# Designing a minibinder for a DUF4440 protein

The target is a DUF4440 domain-containing protein from an Omnitrophica bacterium.

Target sequence: MNWKRIIPLGLVVFFLGKFFLTNTGFTEEGRVLQVVDQTAEAVEEKNREKLSAALSEDYSDRTGLDKSGLLDLAQRYFNSRNQIEVIRVSSDVDFPSEDRAIGTIRFQVIGNIGGDLYHGFRDSSALGEKIIYRLQKVGGDWKIVSIDPERGTWR

Starting binder: DLARDQERFVRRLGVTTKEELRFAVVAFAQLFLALEEVDPDDVDREDVEELADEAMDEAERNAGISLDAARPELVELGLRELERRRQ

Backbone model:
């Protein structure tokens, strides 16, 4: 009811507004993470087209896959699982330049061949696989140019 | 190993929904990632309880829900992990 309450409330609203903007994809980090999360959602949905939309036509990774090669690998994985859950455990995004981003992401992937989901095969480590996403901004849109798991091997 | 502990943790919580699975997976992983950064000899029960609470807060932000039953299980798991590493 006095001025003391007005000042603290104003600070809370200001900080909540900044938190909201950061976590809704209005920041460049948020926009990069939305593209990364699009790949996770595409895998959960077994949606090749949604995965393709996140990838650059120039996609190339250290295992020698181009865009079509990665999509073919993903399709084989989709066909081998009944249910897939892809859970982002942690993230860190660096910007080497205004049009390049590096996302260091830990994803836990849980896929099963049958039975209850939480009793199925675990397709990653318990703490999540560290995956390096490299993205490039083209025409205002972030696209993934490489996905390199920390170990660089199939899981 | 941790994969077996995580699977058992998920099972003990009685996870039945996708959101519950996300919460349990993230809470477990956040706790154990935090434990990797500590010296087992410098961490007591109260510290593990705080780390578990922080892990559950992060898991709730991720999953949109929280499972309060997870707290005692996470604390027990964390204490067992620290005891194992003190060997």
């Amino acid at each position: 009811m006095n001025w003391k309450r007005i000042i603290p409330l104003g600070l809370v609203v200001f900080f909540l507004g900044k938190f909201f903007l950061t976590n809704t994809g209005f920041t460049e980090e948020g926009r990069v993470l939305q593209v990364v999360d699009q790949t996770a959602e595409a895998v959960e949905e077994k949606n090749r087209e949604k995965l393709s939309a996140a990838l650059s036509e120039d996609y190339s990774d250290r295992t020698g896959l181009d865009k079509s090669g990665l999509l073919d690998l993903a399709q084989r994985y989709f066909n081998s699982r009944n249910q897939i859950e892809v859970i982002r455990v942690s993230s860190d995004v660096d910007f080497p330049s205004e049009d390049r981003a590096i996302g260091t992401i830990r994803f836990q992937v849980i896929g099963n061949i049958g039975g209850d989901l939480y009793h199925g095969f675990r397709d990653s480590s318990a703490l999540g696989e560290k995956i390096i996403y490299r993205l490039q901004k083209v025409g205002g849109d972030w696209k993934i140019v490489s996905i390199d798991p920390e170990r660089g091997t199939w899981r | 190993d941790l994969a077996r502990d995580q699977e058992r943790f998920v099972r003990r919580l009685g996870v039945t929904t996708k959101e519950e699975l996300r919460f349990a997976v993230v809470a477990f992983a956040q706790l154990f990632l935090a434990l990797e950064e500590v010296d087992p000899d410098d961490v007591d029960r109260e510290d593990v309880e705080e780390l578990a609470d922080e892990a559950m807060d992060e898991a709730e932000r991720n999953a949109g829900i929280s499972l309060d039953a997870a707290r005692p299980e996470l604390v027990e798991l964390g204490l067992r992990e620290l005891e194992r590493r003190r060997q």

All structures and outcomes here are computed predictions, and none has been checked by experiment.

## Phe28Tyr

What does Phe28Tyr, in the binder's second helix, do?

The variant ranks about level with the parent, which stays. Phe28 only grazes target Ala126, and tyrosine grazes Leu127 instead, while binder Ala3 loses a backbone hydrogen bond to target Arg122. This peripheral position seems to tolerate an added hydroxyl.

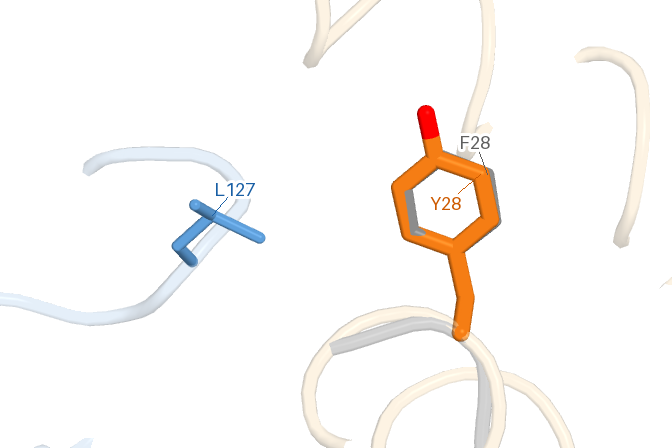
Phe28Tyr near target Leu127, with the old side chain gray, the new one orange and target residues blue. The close-ups each come from a single predicted structure, whose polar contacts are dashed; some don't hold up in repeat predictions, and the text doesn't count them.

## Glu7Tyr + Ser66Pro

How does the binder fare with Glu7Tyr in its first helix and Ser66Pro in a loop?

It is a better predicted binder and becomes the parent. Glu7 hardly reaches target Tyr118 and Arg122, whereas tyrosine lies against Leu117, Tyr118 and Phe121, a greasy patch suited to an aromatic ring. The pose shifts, bringing binder Gln6, Val10 and Leu21 onto Phe121. Neither residue at 66 keeps a target contact, but this pairing cannot apportion the credit.

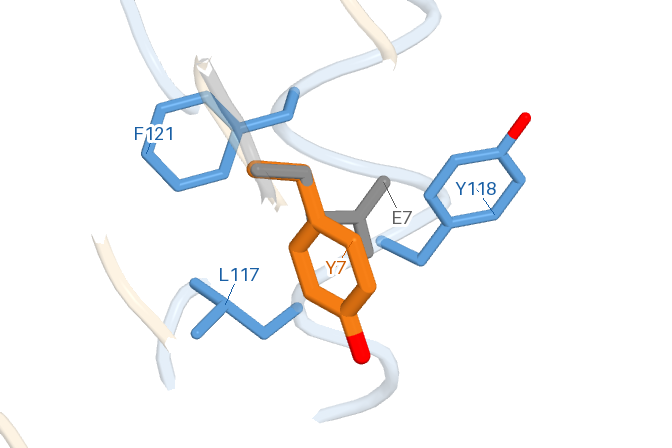
Glu7Tyr with target Leu117, Tyr118 and Phe121.

## Val26Ala + Asn62Tyr

What follows from Val26Ala in the second helix and Asn62Tyr in the third?

The ranking is essentially unchanged, so the parent is kept. Valine and alanine both just skim target Ile87, Arg88 and Val89. Tyr62 retains asparagine's hydrogen bond to the Arg88 backbone and adds packing against Ile87 and Arg88, yet the extra contact brings the pair no net gain.

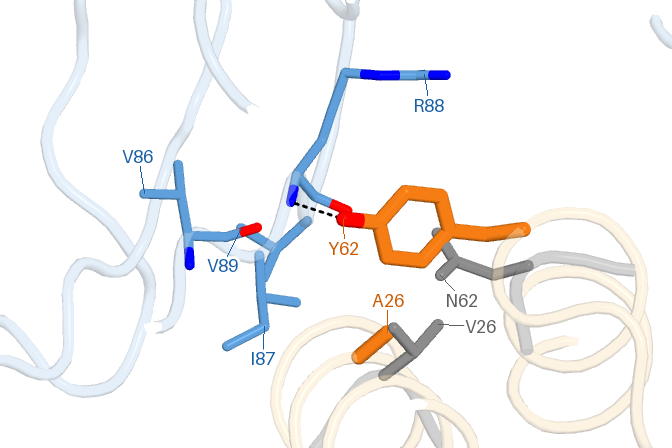
Val26Ala + Asn62Tyr beside target Val86, Ile87, Arg88 and Val89.

## Ala29Ile

What is the effect of Ala29Ile in the second helix?

This variant is a far poorer predicted binder and is discarded. Ala29 nestles against target Val89 and Leu127; with isoleucine, no reliable binding arrangement emerges. The site is hydrophobic, but probably too cramped for a larger, branched side chain.

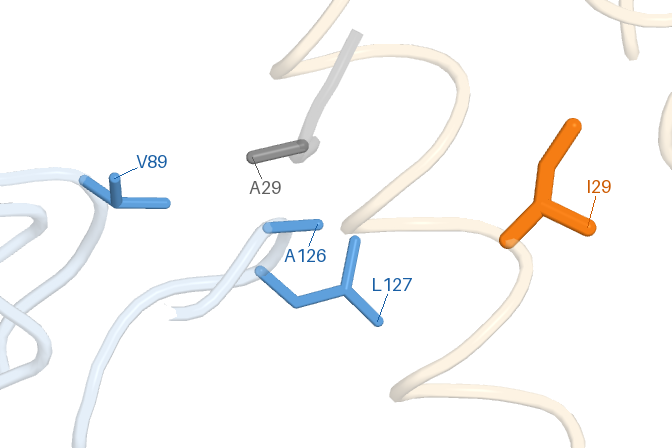
Ala29Ile laid onto the parent's pose, with target Val89, Ala126 and Leu127.

## Tyr7Glu + Val43Phe

How does Tyr7Glu perform alongside the loop mutation Val43Phe?

The pair ranks far worse, and the parent stands. Glutamate gives up the ring's packing on target Leu117, Tyr118 and Phe121, and the binder moves. Position 43 has no lasting target contact with either side chain, so any effect there is presumably indirect.

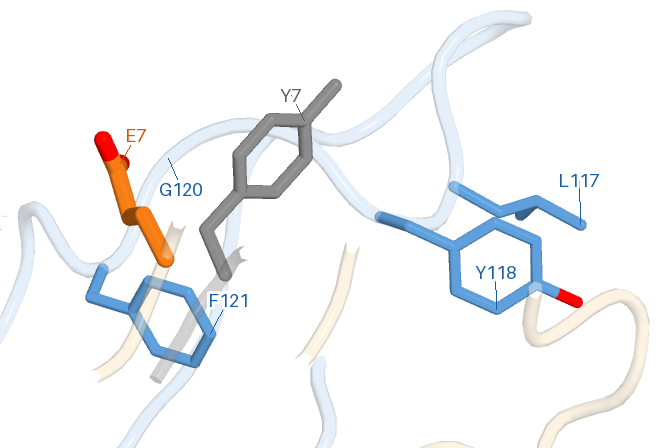
Tyr7Glu near target Leu117, Tyr118, Gly120 and Phe121.

## Tyr7Glu

And what does Tyr7Glu do alone?

It is inferior by the score, though less so than the pair, and Tyr7 stays. Again glutamate finds no stable partner and the pose shifts, with binder Leu21 trading target Phe121 for Leu117. Since Pro66 is still present, this isolates a benefit from tyrosine. It also suggests that Val43Phe adds a penalty of its own.

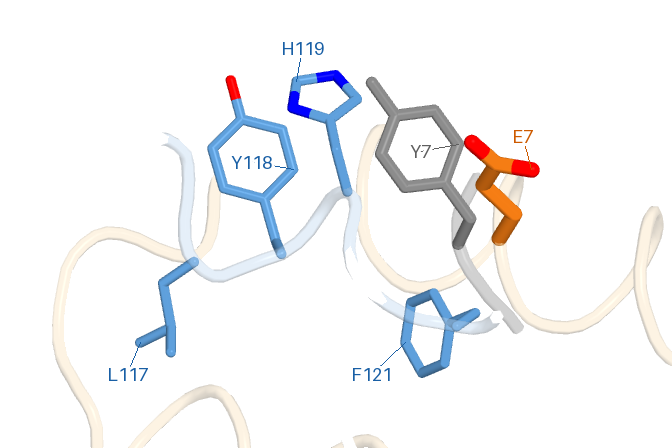
Tyr7Glu near target Leu117, Tyr118, His119 and Phe121.

## Leu2Glu + Val25Ile

Where do Leu2Glu in the first helix and Val25Ile in the second leave the design?

It ranks far below the parent, and both are dropped. Glu2 still meets target Leu127, but puts a charge beside a hydrocarbon side chain. Ile25 keeps valine's contacts with target Ile87, Gln108 and Phe121 and adds Ile110, in an altered pose. The charge, the added bulk or both could be responsible.

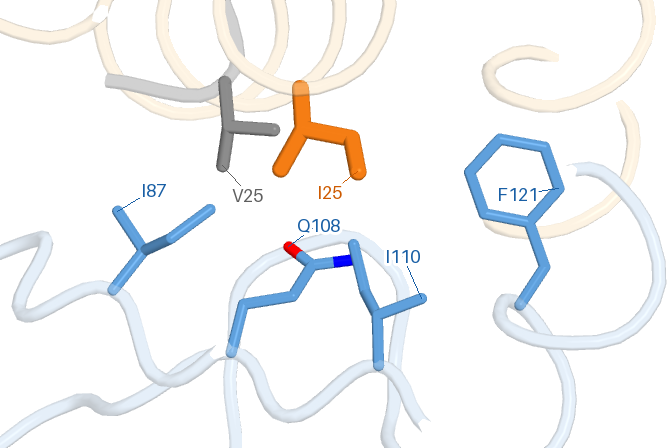
Val25Ile with target Ile87, Gln108, Ile110 and Phe121.

## Glu19Pro + Gln30His

What happens with Glu19Pro and Gln30His, both in the second helix?

The variant is superior by the score and takes over as parent. Position 19 stays clear of the target, and His30 preserves glutamine's hydrogen bond to the backbone of target Val89. Binder Leu21 exchanges target Phe121 for Ile87. Proline may steady the start of the helix, but the contacts do not explain the gain or assign it to either mutation.

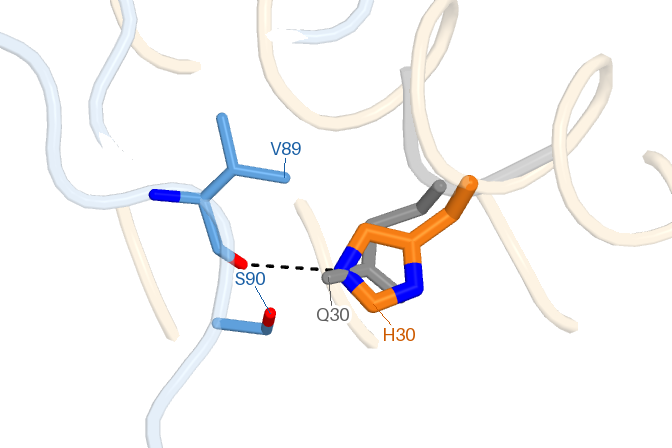
Gln30His beside target Val89 and Ser90.

## Gln6Lys + Arg22Leu

How do Gln6Lys in the first helix and Arg22Leu in the second compare with the parent?

They give a much poorer predicted binder and are not kept. Gln6 hydrogen-bonds to target Gln108 and the Ala126 backbone while resting on Phe121 and Ala126. Lysine still touches Ala126 but bonds to Ser124 and the Ser125 backbone instead. Leu22, like arginine, contacts target Ile87. The pose shifts, and binder Tyr7 and Leu21 lose packing. The rearranged hydrogen bonds are a plausible cause, though Leu22 may contribute.

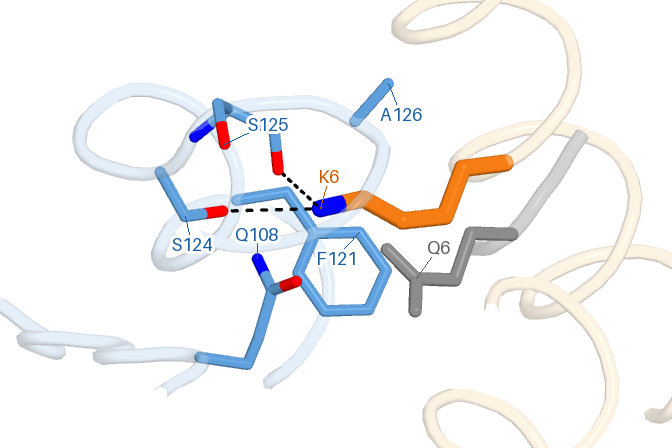
Gln6Lys among target Gln108, Phe121, Ser124, Ser125 and Ala126.

## Phe28Leu + His30Asn

What comes of Phe28Leu and His30Asn in the second helix?

The result ranks far worse, leaving the parent in place. Phe28, which in this parent lies against target Leu127, gives way to a leucine with no steady contact. Asn30 keeps the bond to the target's Val89 backbone, but binder Ala29 loses Leu127 and Arg22 loses Ile87. The smaller side chains may loosen the helix's fit, though their effects cannot be separated.

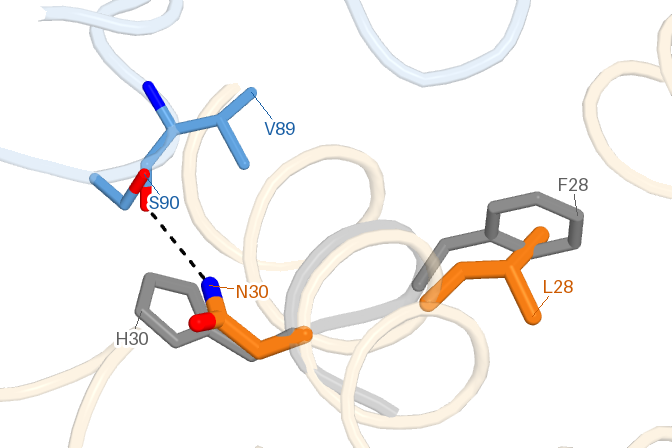
Phe28Leu + His30Asn, with target Val89 and Ser90.

## Val10Leu

How does Val10Leu in the first helix turn out?

It is far inferior by the score, so valine remains. Val10 sits against target Phe121, whereas leucine only brushes Tyr118. The binder shifts, and its Tyr7 loses both Leu117 and Phe121. A slightly longer side chain apparently disrupts its neighbor's packing as well as its own.

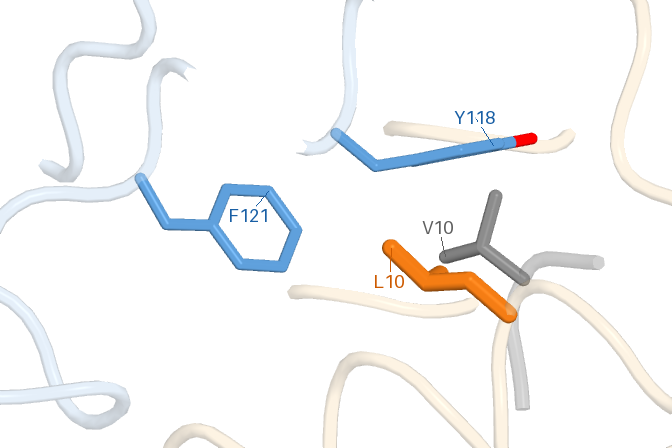
Val10Leu near target Tyr118 and Phe121.

## Arg22Ser

What does Arg22Ser do in the second helix?

The variant ranks better and is the new parent. Serine touches target Ile87, as arginine does. Nearby, binder Lys18 gives up packing on target Glu85 and gains a hydrogen bond to the Val86 backbone. Removing a long, charged side chain may let Lys18 settle against this strand.

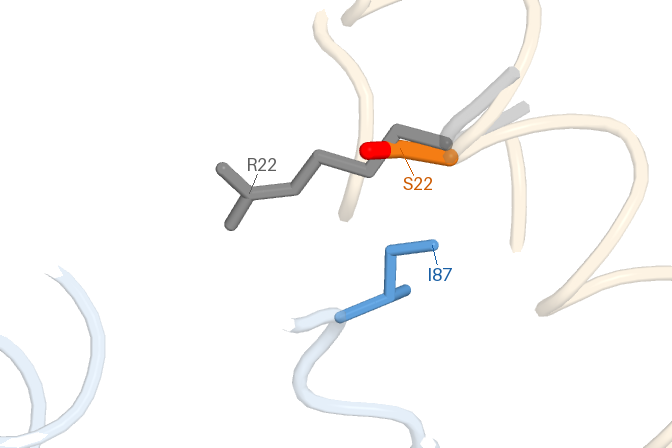
Arg22Ser beside target Ile87.

## Gln6Glu

What is the outcome of Gln6Glu in the first helix?

This is a far poorer predicted binder, and Gln6 is retained. Glutamate keeps the hydrogen bond to target Gln108 and packing on Ala126, but loses Phe121 and the bond to the Ala126 backbone. As the pose shifts, binder Tyr7, Val10 and Leu21 also lose contacts. Glutamine's neutral amide both donates and accepts hydrogen bonds, which may be why neither glutamate nor lysine reproduces its interactions.

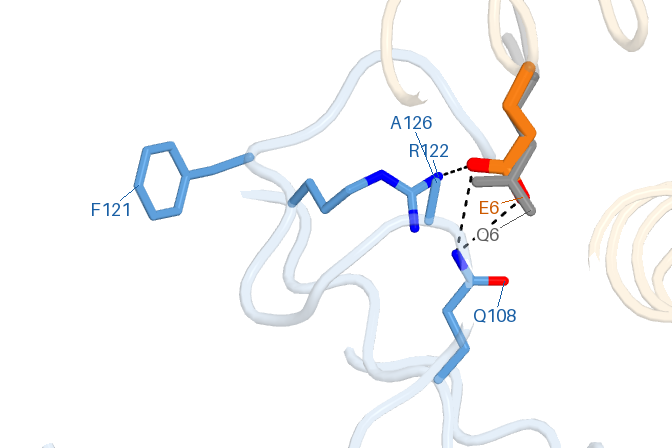
Gln6Glu with target Gln108, Phe121, Arg122 and Ala126.

## Leu21Asn + Glu36Phe

How does the second helix take Leu21Asn and Glu36Phe?

The variant falls far below the parent in the ranking and is set aside. In the parent, Leu21 presses against target Glu85 and Ile87, while Glu36 scarcely meets Leu127. The variant has no dependable pose. Losing leucine's nonpolar surface is a likely cause, but Phe36 cannot be cleared.

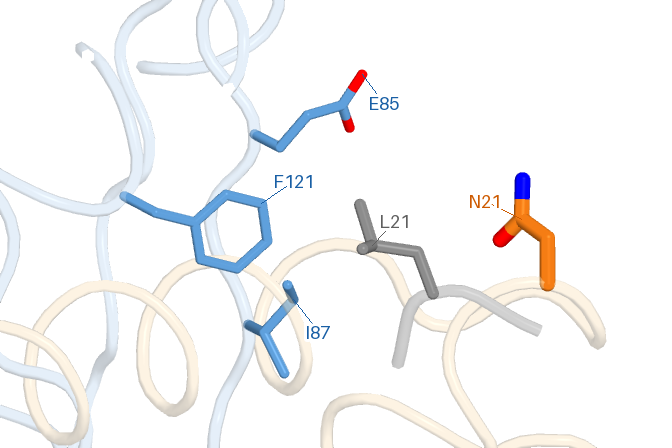
Leu21Asn laid onto the parent's pose, with target Glu85, Ile87 and Phe121.

## Asp1Ala + Phe28His

What about Asp1Ala at the binder's N terminus with Phe28His in the second helix?

The pair ranks worse and is not carried forward. Neither residue at position 1 holds a target contact. Phe28 here only grazes target Ala126, and histidine grazes Ala126 and Leu127, so the contacts offer little explanation. A larger, less polar ring may support the binder better, or Asp1 may matter indirectly.

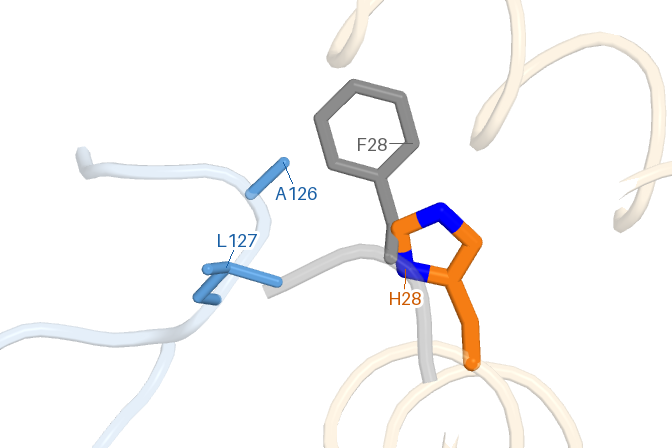
Phe28His near target Ala126 and Leu127.

## Leu2Glu + Ser22Trp

What results from Leu2Glu in the first helix and Ser22Trp in the second?

The variant is much inferior by the score, and the parent stays. Leu2's packing on target Ala126 and Leu127 fades to a light touch with glutamate. Trp22 adds target Arg88 to serine's Ile87 contact, and binder Asp1 gains a salt bridge with target Arg122. However, binder Lys18 and Asn62 lose their hydrogen bonds to the target's Val86 and Arg88 backbone. Tryptophan may crowd that strand, although the two mutations cannot be disentangled.

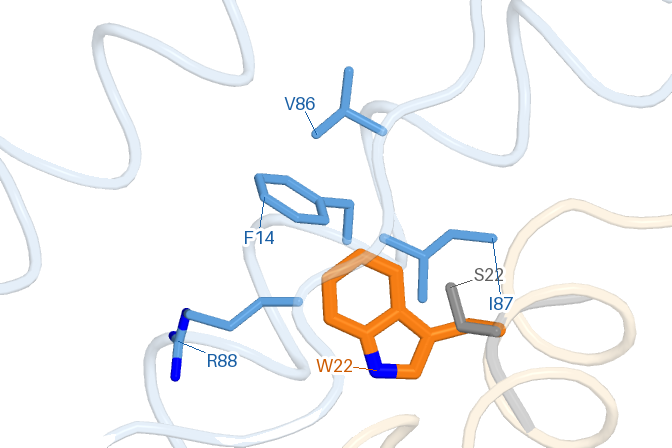
Ser22Trp with target Phe14, Val86, Ile87 and Arg88.

## The final design

The best design carries Glu7Tyr + Glu19Pro + Arg22Ser + Gln30His + Ser66Pro. It ranks far better than the start, and its interface is predicted with confidence.

Final binder: DLARDQYRFVRRLGVTTKPELSFAVVAFAHLFLALEEVDPDDVDREDVEELADEAMDEAERNAGIPLDAARPELVELGLRELERRRQ

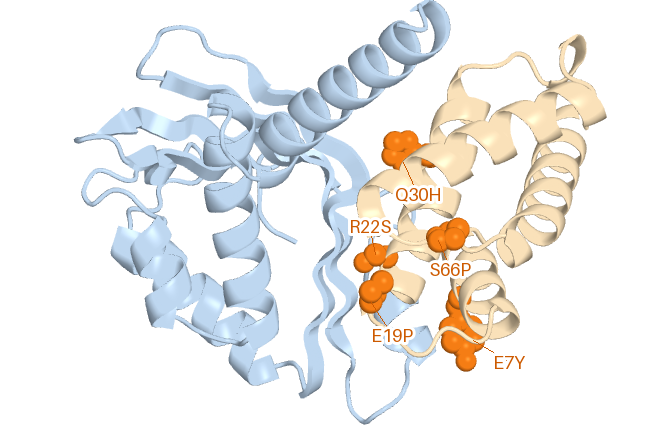
The final complex, with the target pale blue, the binder pale orange and the mutated side chains as orange spheres.

## What this target wants

On the binder's first helix, the predictions favor aromatic Tyr7 against target Leu117, Tyr118 and Phe121, compact Val10 on Phe121, and neutral Gln6 bridging Gln108 and the Ala126 backbone.

On the second helix, they favor small residues: Ala29 against target Val89 and Leu127, and Ser22 beside Ile87. Binder Leu2, Leu21, Val25, Phe32 and Leu33 supply further nonpolar packing around target Ile87, Phe121 and Leu127, though none is tested alone. Binder Lys18, His30 and Asn62 hydrogen-bond to the target backbone at Val86, Val89 and Arg88, respectively, and Lys18 also forms salt bridges with Glu44 and Glu85.

The predictions argue against glutamate at binder positions 6 and 7 and against added bulk at 10 and 29. Paired mutations also cast doubt on charge at 2, bulk at 22 and 25, a polar residue at 21, and leucine or histidine at 28. Overall, the modelled interface rewards a close fit more than additional contacts.